Researcher: A tryptophan on one of the target's helices is the most distinctive residue of this site. The target is a GrpB family protein from Alphaproteobacteria, possibly just one domain of it.

Its sequence is: MRAIKVVDYDPSWPLLFAQISSGVSTLLSDLVLSVDHIGSTSVPGLAAKPKIDLDVVVISDDVLPAAIEAVRAADFVFHGDSGGQRWAFTRDHDGYGFRLYLCGPDHRGHRERILFRDYLEDCPERATAYADLKRRLAARADGDWDVYTGGKTEFISETLRLAECGAHSAAD

The starting design, a 64-residue minibinder, is: MDLVDLFELLIDVVDGFGTVEDAEYFFKNIVKKNPEFKQYKDMSDTELAELIKEEYGIKFTDFV

Modelled complex:
Amino acid sequence: MRAIKVVDYDPSWPLLFAQISSGVSTLLSDLVLSVDHIGSTSVPGLAAKPKIDLDVVVISDDVLPAAIEAVRAADFVFHGDSGGQRWAFTRDHDGYGFRLYLCGPDHRGHRERILFRDYLEDCPERATAYADLKRRLAARADGDWDVYTGGKTEFISETLRLAECGAHSAAD
Amino acid sequence: MDLVDLFELLIDVVDGFGTVEDAEYFFKNIVKKNPEFKQYKDMSDTELAELIKEEYGIKFTDFV
Repeated sequence: MRAIKVVDYDPSWPLLFAQISSGVSTLLSDLVLSVDHIGSTSVPGLAAKPKIDLDVVVISDDVLPAAIEAVRAADFVFHGDSGGQRWAFTRDHDGYGFRLYLCGPDHRGHRERILFRDYLEDCPERATAYADLKRRLAARADGDWDVYTGGKTEFISETLRLAECGAHSAAD
Repeated sequence: MDLVDLFELLIDVVDGFGTVEDAEYFFKNIVKKNPEFKQYKDMSDTELAELIKEEYGIKFTDFV
């Protein structure tokens, strides 16, 4: 068991996501509303640990128990609620970590992850700033999660503010 | 899942979208359900990071 290192962006990451997304969509059938690639591997050109994060949005909170059971039966390890009924699962395959999160259609954490991803994809300067920030925080934190997490929360909050302002301006 | 895998997952949970409270809740639920981890039930995230460094030689900067 060793730490997985940050690597340069690998164009195979979208393909790995597509494979797992297809399987999850088949598995959940009419329970699923969307399967979304999230996290740093979802941003083209961004160096990341080779972990494929996905949000699986179900049609309503009422079907979450059935969706959880189906995913557990499909060789994912269930870990519980990661926040506000966003249910965490993992699976390791060939040196890649797959992290699957089940949530309802109105989950705030899901919406924020999508907005953040889309903004970084559309703004390479912001993506570079995020990568640089993460490096600086990691070096300064020296094992202090509050220092590392606090700095990231501030950056993410500002990026979400920019995304909402930009989206409204572009639409109009 | 071993302790290193758990620690990495906890980092991902607090990765700026979740709260510290969400991470604590998530951690305690894992500890409740998995006897292998119950010895860590009262540790802070800083104490976990130090334990990982001591036991596995893995630094916090290796997770990010």

Modeller: That tryptophan is the target's Trp145. The structures and binding outcomes here are all predictions, with no measured affinities behind them. Each variant changes one binder residue in the baseline, meaning the best design so far.

Researcher: The binder's Thr61, in a loop, rests against the target's Ala138. What verdict would you give Thr61Met?

Modeller: Unfavourable; predicted binding goes down. The variant has no reliable placement on the target, so its contacts cannot explain the loss. Methionine may be too long for a spot that suits compact threonine.

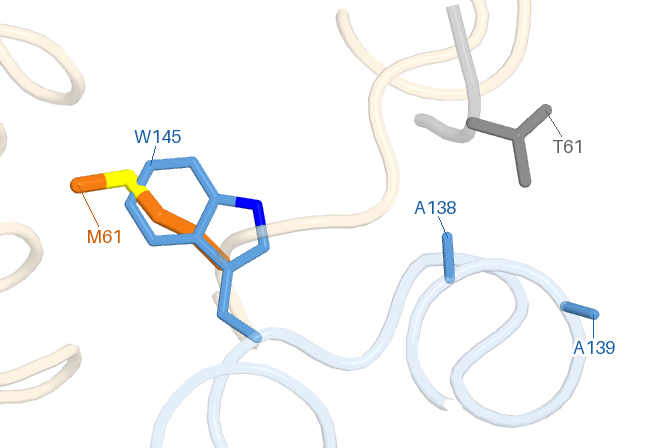
Thr61Met near target Ala138, Ala139 and Trp145, laid onto the earlier pose, with the old side chain gray, the new one orange and target residues blue. The close-ups each come from a single predicted structure, whose polar contacts are dashed; the text follows the consensus of the predictions, so the two can differ.

Researcher: Phe17, in another binder loop, lies against the target's Glu112, Arg113, Phe116 and Ile156. Is Phe17Met likely to gain or lose affinity?

Modeller: It is predicted to lose affinity, and how it sits is uncertain. A flat, rigid ring probably covers this patch better than a flexible chain, although both are hydrophobic.

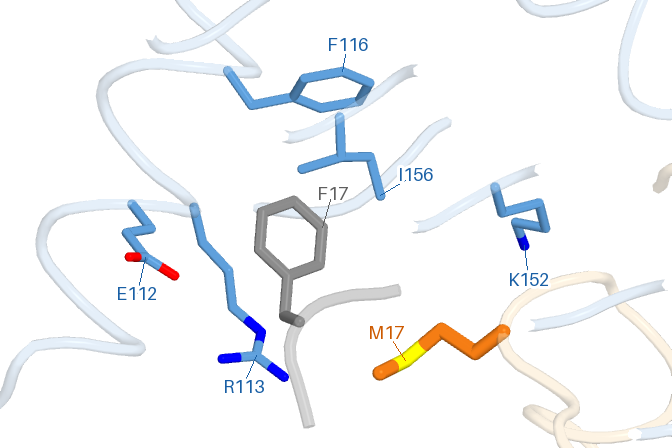
Phe17Met laid onto the earlier pose, with target Glu112, Arg113, Phe116 and Ile156.

Researcher: Lys33, in the binder's second helix, has no lasting contact with the target. Does Lys33Leu bind more tightly than the baseline?

Modeller: Yes, it is predicted to. Leu33 settles against the target's Phe78 and His79, and the binder's Asn29 gains a hydrogen bond to the backbone of target Asp81, though a little packing is lost nearby. Leucine likely buries aromatic surface that the charged lysine leaves unused. This becomes the baseline.

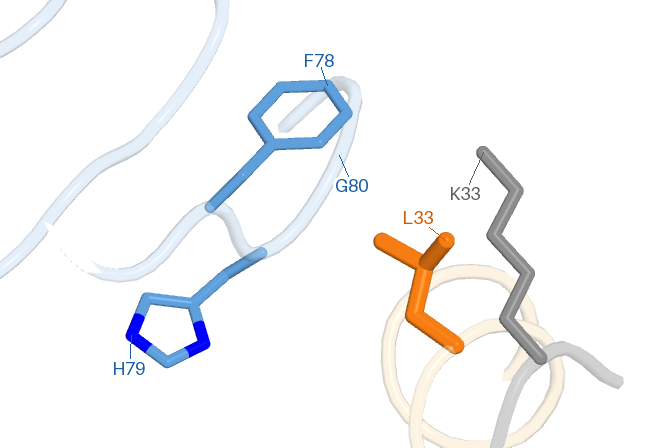
Lys33Leu beside target Phe78, His79 and Gly80.

Researcher: Leu10, in the binder's first helix, touches the target's Trp145. Might Leu10Glu bind more poorly?

Modeller: Yes, much poorer binding is expected, with no dependable pose. Burying a carboxylate against the indole ring would probably cost it favourable contact with water while removing hydrophobic packing.

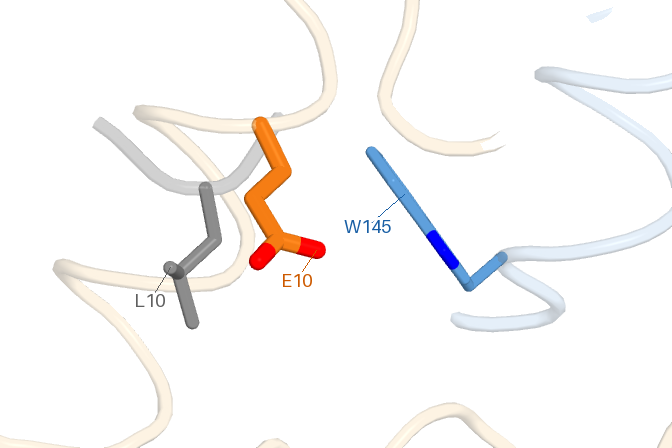
Leu10Glu beside target Trp145.

Researcher: Asp45, in the binder's third helix, also lies against target Trp145. Is Asp45Asn a gain-of-affinity change?

Modeller: Yes, predicted affinity improves. Asn45 keeps the packing and adds a hydrogen bond from its own backbone to Trp145. The side chains are similar in shape, so losing the charge probably helps, next to both the ring and the target's acidic Asp146. The baseline now carries Leu33 and Asn45.

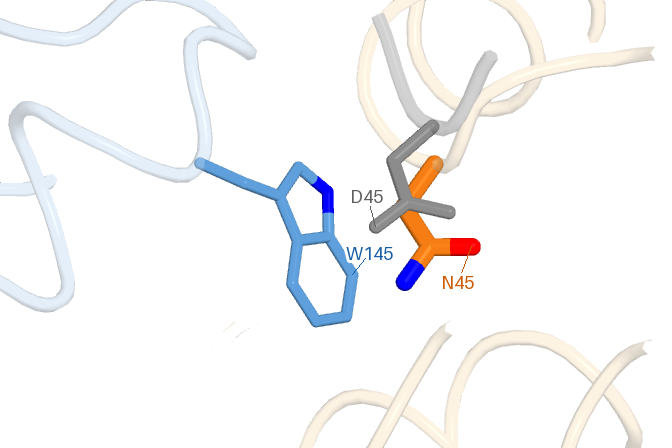
Asp45Asn beside target Trp145.

Researcher: What is your verdict on Leu10Tyr, at the binder leucine that meets target Trp145?

Modeller: Strongly unfavourable; modelled binding falls a long way. Tyr10 still touches Trp145, but the binder's Ala23 loses that ring, and its Asn34 and Ile58 lose contacts elsewhere. The larger side chain may disturb the surrounding fit.

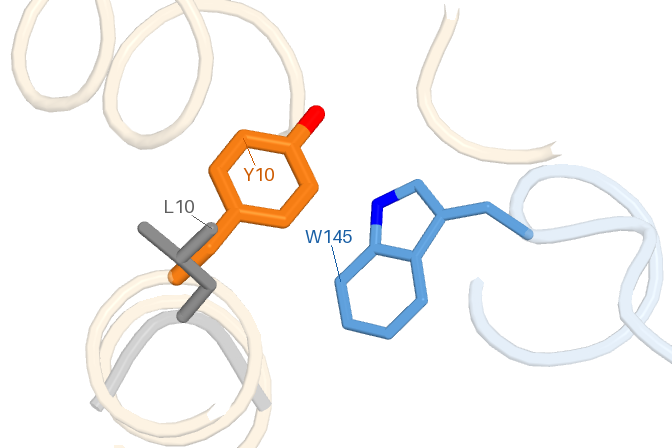
Leu10Tyr beside target Trp145.

Researcher: In the starting design and still now, the binder's Ile30, on the second helix, leans on the target's His79. Would Ile30Asp gain or lose affinity?

Modeller: It is predicted to lose a great deal. Asp30 stays against His79 and even hydrogen bonds to it, while the binder's Leu10 and Val14 lose contact with target Trp145 and Tyr148 respectively. The new bond probably cannot repay the cost of putting a charge in a hydrophobic position.

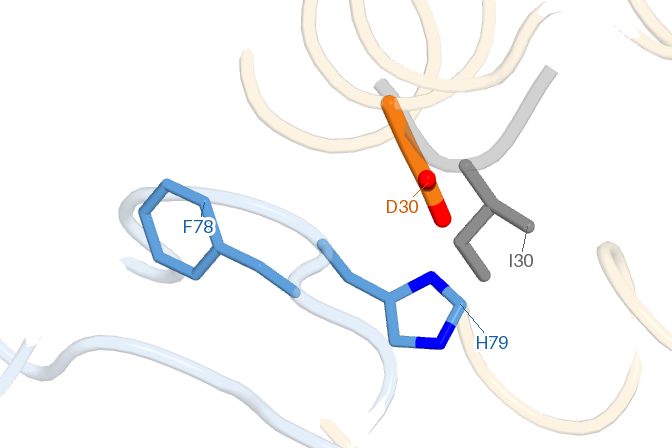
Ile30Asp beside target Phe78 and His79.

Researcher: Phe7, in the binder's first helix, packs against target Trp145. Does Phe7Arg bind more tightly than the baseline?

Modeller: No; predicted binding is far weaker. Arg7 leaves the tryptophan and only grazes the target's Gly143, and the salt bridge from binder Asp15 to target Lys134 disappears. Arginine can stack on aromatic rings, but its charge seems unwelcome here.

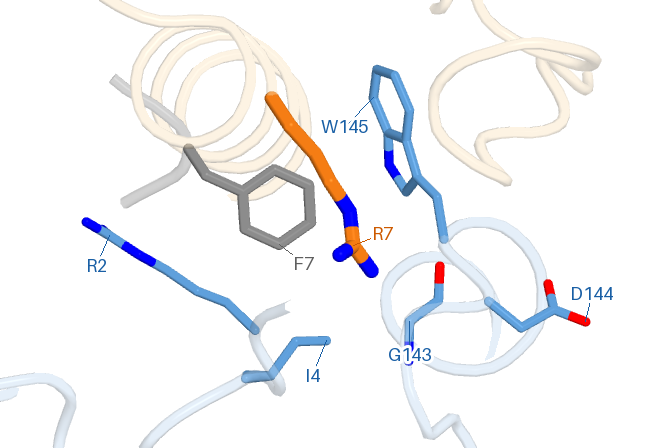
Phe7Arg with target Arg2, Ile4, Gly143, Asp144 and Trp145.

Researcher: Might Phe7Ile, replacing that same ring against target Trp145, bind more poorly?

Modeller: No; binding is expected to be similar, and the baseline keeps Phe7. Ile7 only brushes Trp145, while the binder's Leu9 and Asp12 gain packing on target His79 and Arg99 respectively. Taken with the arginine result, this suggests that hydrophobic character matters more at position 7 than an aromatic ring.

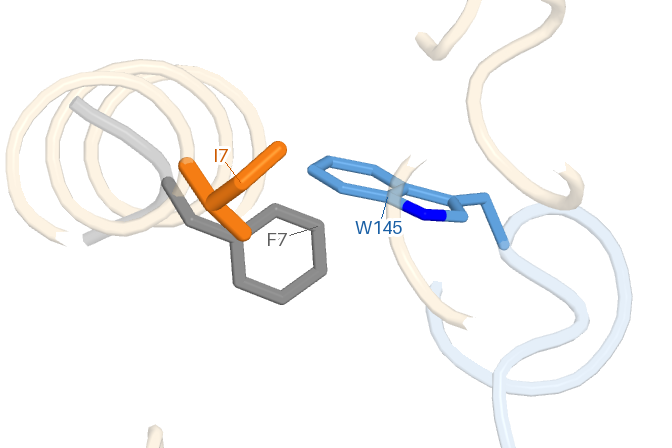
Phe7Ile beside target Trp145.

Researcher: Leu9, also in the binder's first helix, sits against Thr90 and Arg99 on the target's strands. Is Leu9Gln a gain-of-affinity change?

Modeller: No, it sharply reduces predicted affinity. Gln9 keeps Thr90 but loses Arg99. Arginine has a hydrocarbon stem that leucine can pack against, and a polar amide is probably a poor substitute.

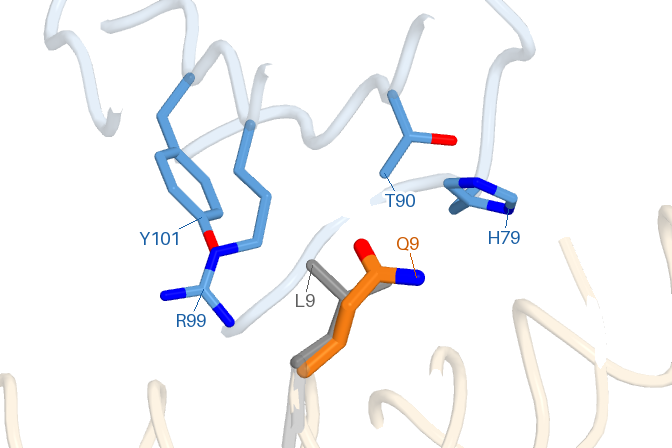
Leu9Gln with target His79, Thr90, Arg99 and Tyr101.

Researcher: Phe26, in the binder's second helix, covers the target's His79, Asp81, Ser82 and Ala88. How do you judge Phe26Pro?

Modeller: Very unfavourable; computed binding drops steeply, and no trustworthy pose emerges. Proline removes the broad ring and lacks the backbone NH that a helix needs. Either effect could be responsible.

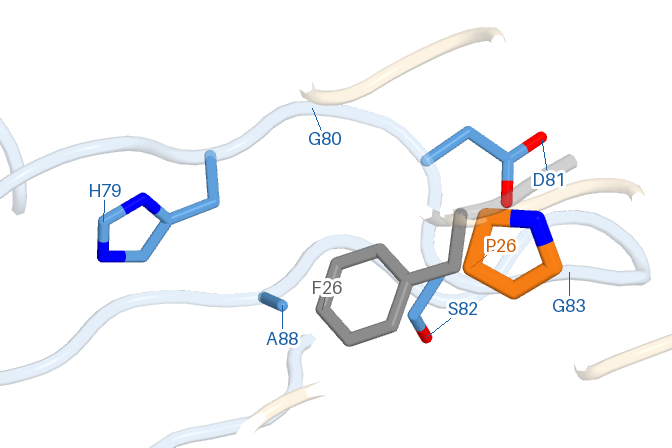
Phe26Pro with target His79, Asp81, Ser82 and Ala88.

Researcher: Is Leu10Ala, which trims the binder side chain touching target Trp145, likely to gain or lose affinity?

Modeller: A large loss is predicted. Ala10 has no stable target contact, and the binder's Val14 and Asp15 lose interactions further along the helix. Since glutamate and tyrosine also fare badly, position 10 seems to need a nonpolar side chain of about leucine's size.

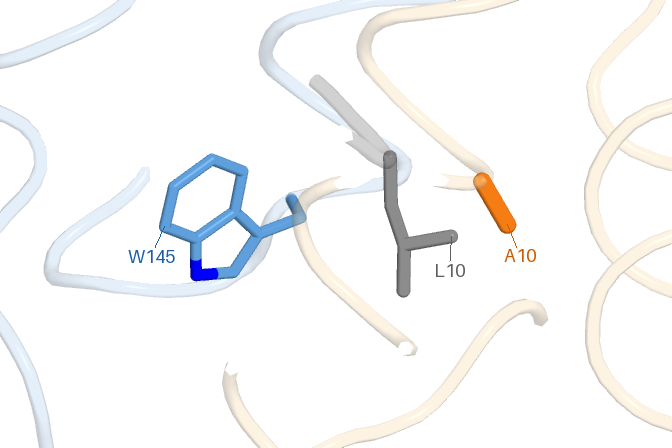
Leu10Ala beside target Trp145.

Researcher: Ile58, in a binder loop, rests on the target's Arg2 and Ile4. Does Ile58Asp bind more tightly than the baseline?

Modeller: No; modelled binding is much weaker. The binder shifts, Asp58 finds no lasting partner, and the binder's Asp2, Val4 and Asp5 all lose target Arg2. Isoleucine probably holds this end of the target through nonpolar packing, and a nearby arginine does not guarantee aspartate a salt bridge.

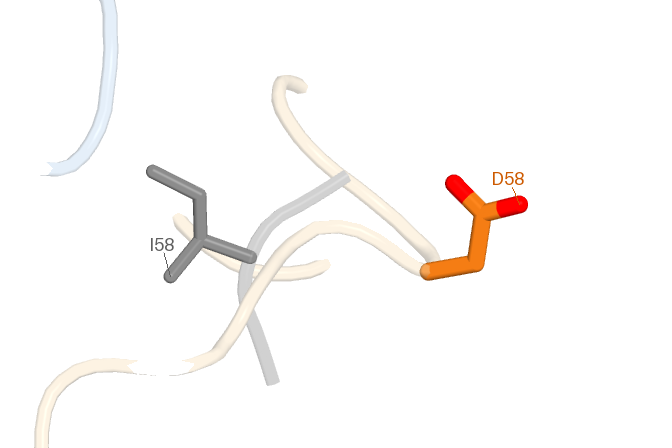
Ile58Asp with the old binder laid onto the new pose and no target residue close enough to be drawn.

Researcher: Might Leu9Val, at the binder's contact with target Thr90 and Arg99, bind more poorly?

Modeller: Yes, far poorer binding is expected. Val9 hardly reaches either residue, and the salt bridge from binder Glu8 to target Lys49 is lost. Valine is shorter and less suited to a helix. Alongside glutamine, it suggests that position 9 needs both reach and hydrophobicity.

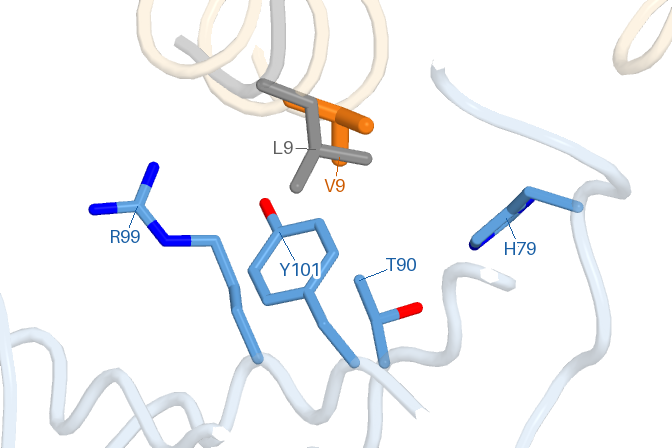
Leu9Val with target His79, Thr90, Arg99 and Tyr101.

Researcher: Asp62, in the binder's tail, just skims the target's Ile4. Is Asp62Val a gain-of-affinity change?

Modeller: No, it reduces predicted affinity. Val62 makes no persistent target contact, while binder Glu8 loses target Lys49 and binder Leu10 loses target Trp145. The faint original contact does not explain this; the effect may be indirect, through the shape of the tail.

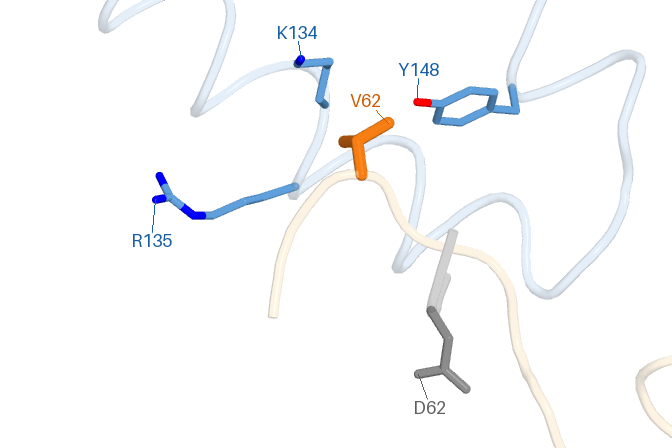
Asp62Val near target Lys134, Arg135 and Tyr148, with the old binder laid onto the new pose.

Researcher: The binder's Asn45 packs against target Trp145 and hydrogen bonds to it through the backbone. What verdict would you give Asn45Leu?

Modeller: Favourable; predicted binding goes up. Leu45 keeps both interactions, since a backbone bond needs no polar side chain. Elsewhere, binder Glu8 gains a hydrogen bond to the backbone of target Ile4 and binder Asp12 pairs with target Lys51, although salt bridges to target Arg2 are lost. The progression from aspartate through asparagine to leucine suggests that the tryptophan prefers a less polar neighbour here. This becomes the baseline.

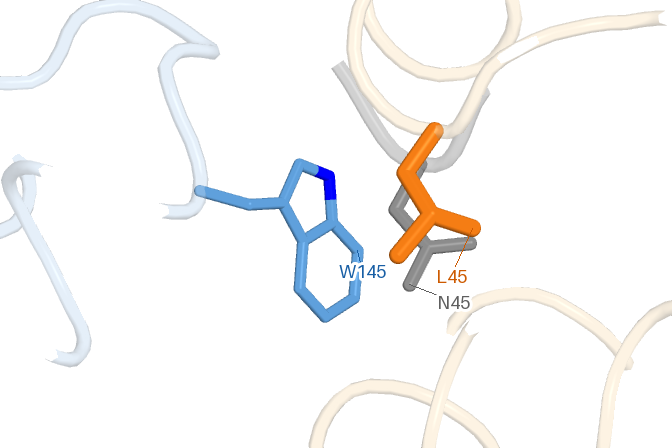
Asn45Leu beside target Trp145.

Researcher: Which design is best overall?

Modeller: The one carrying Lys33Leu and Asp45Leu, the latter reached through asparagine. It is predicted to bind far better than the start, with a confidently modelled interface.

Its sequence is: MDLVDLFELLIDVVDGFGTVEDAEYFFKNIVKLNPEFKQYKDMSLTELAELIKEEYGIKFTDFV

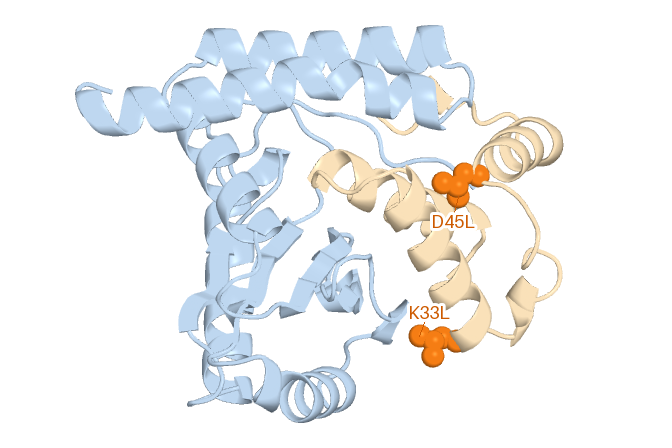
The whole final complex, with the target pale blue, the binder pale orange and the side chains that differ from the start as orange spheres.

Researcher: What does this target want from a binder?

Modeller: The predictions favour nonpolar side chains around the target's Trp145: leucine at binder positions 10 and 45, and phenylalanine or isoleucine at 7. Along the target's strands, they favour the binder's Leu9 against Thr90 and Arg99, Phe26 against His79 and Ala88, Leu33 against Phe78 and His79, and Ile30 in support. In the binder's loops, they favour Phe17 against the target's Phe116 patch, Ile58 by its amino terminus, and keeping Thr61 and Asp62. The binder's Glu8, Asp12 and Asp15 form modelled salt bridges to the target's basic residues, though no variant tests them directly.

The changes to avoid, on these predictions, are charges at binder positions 7, 10, 30, 45 and 58, a shorter or polar side chain at 9, a much larger or smaller one at 10, and proline at 26.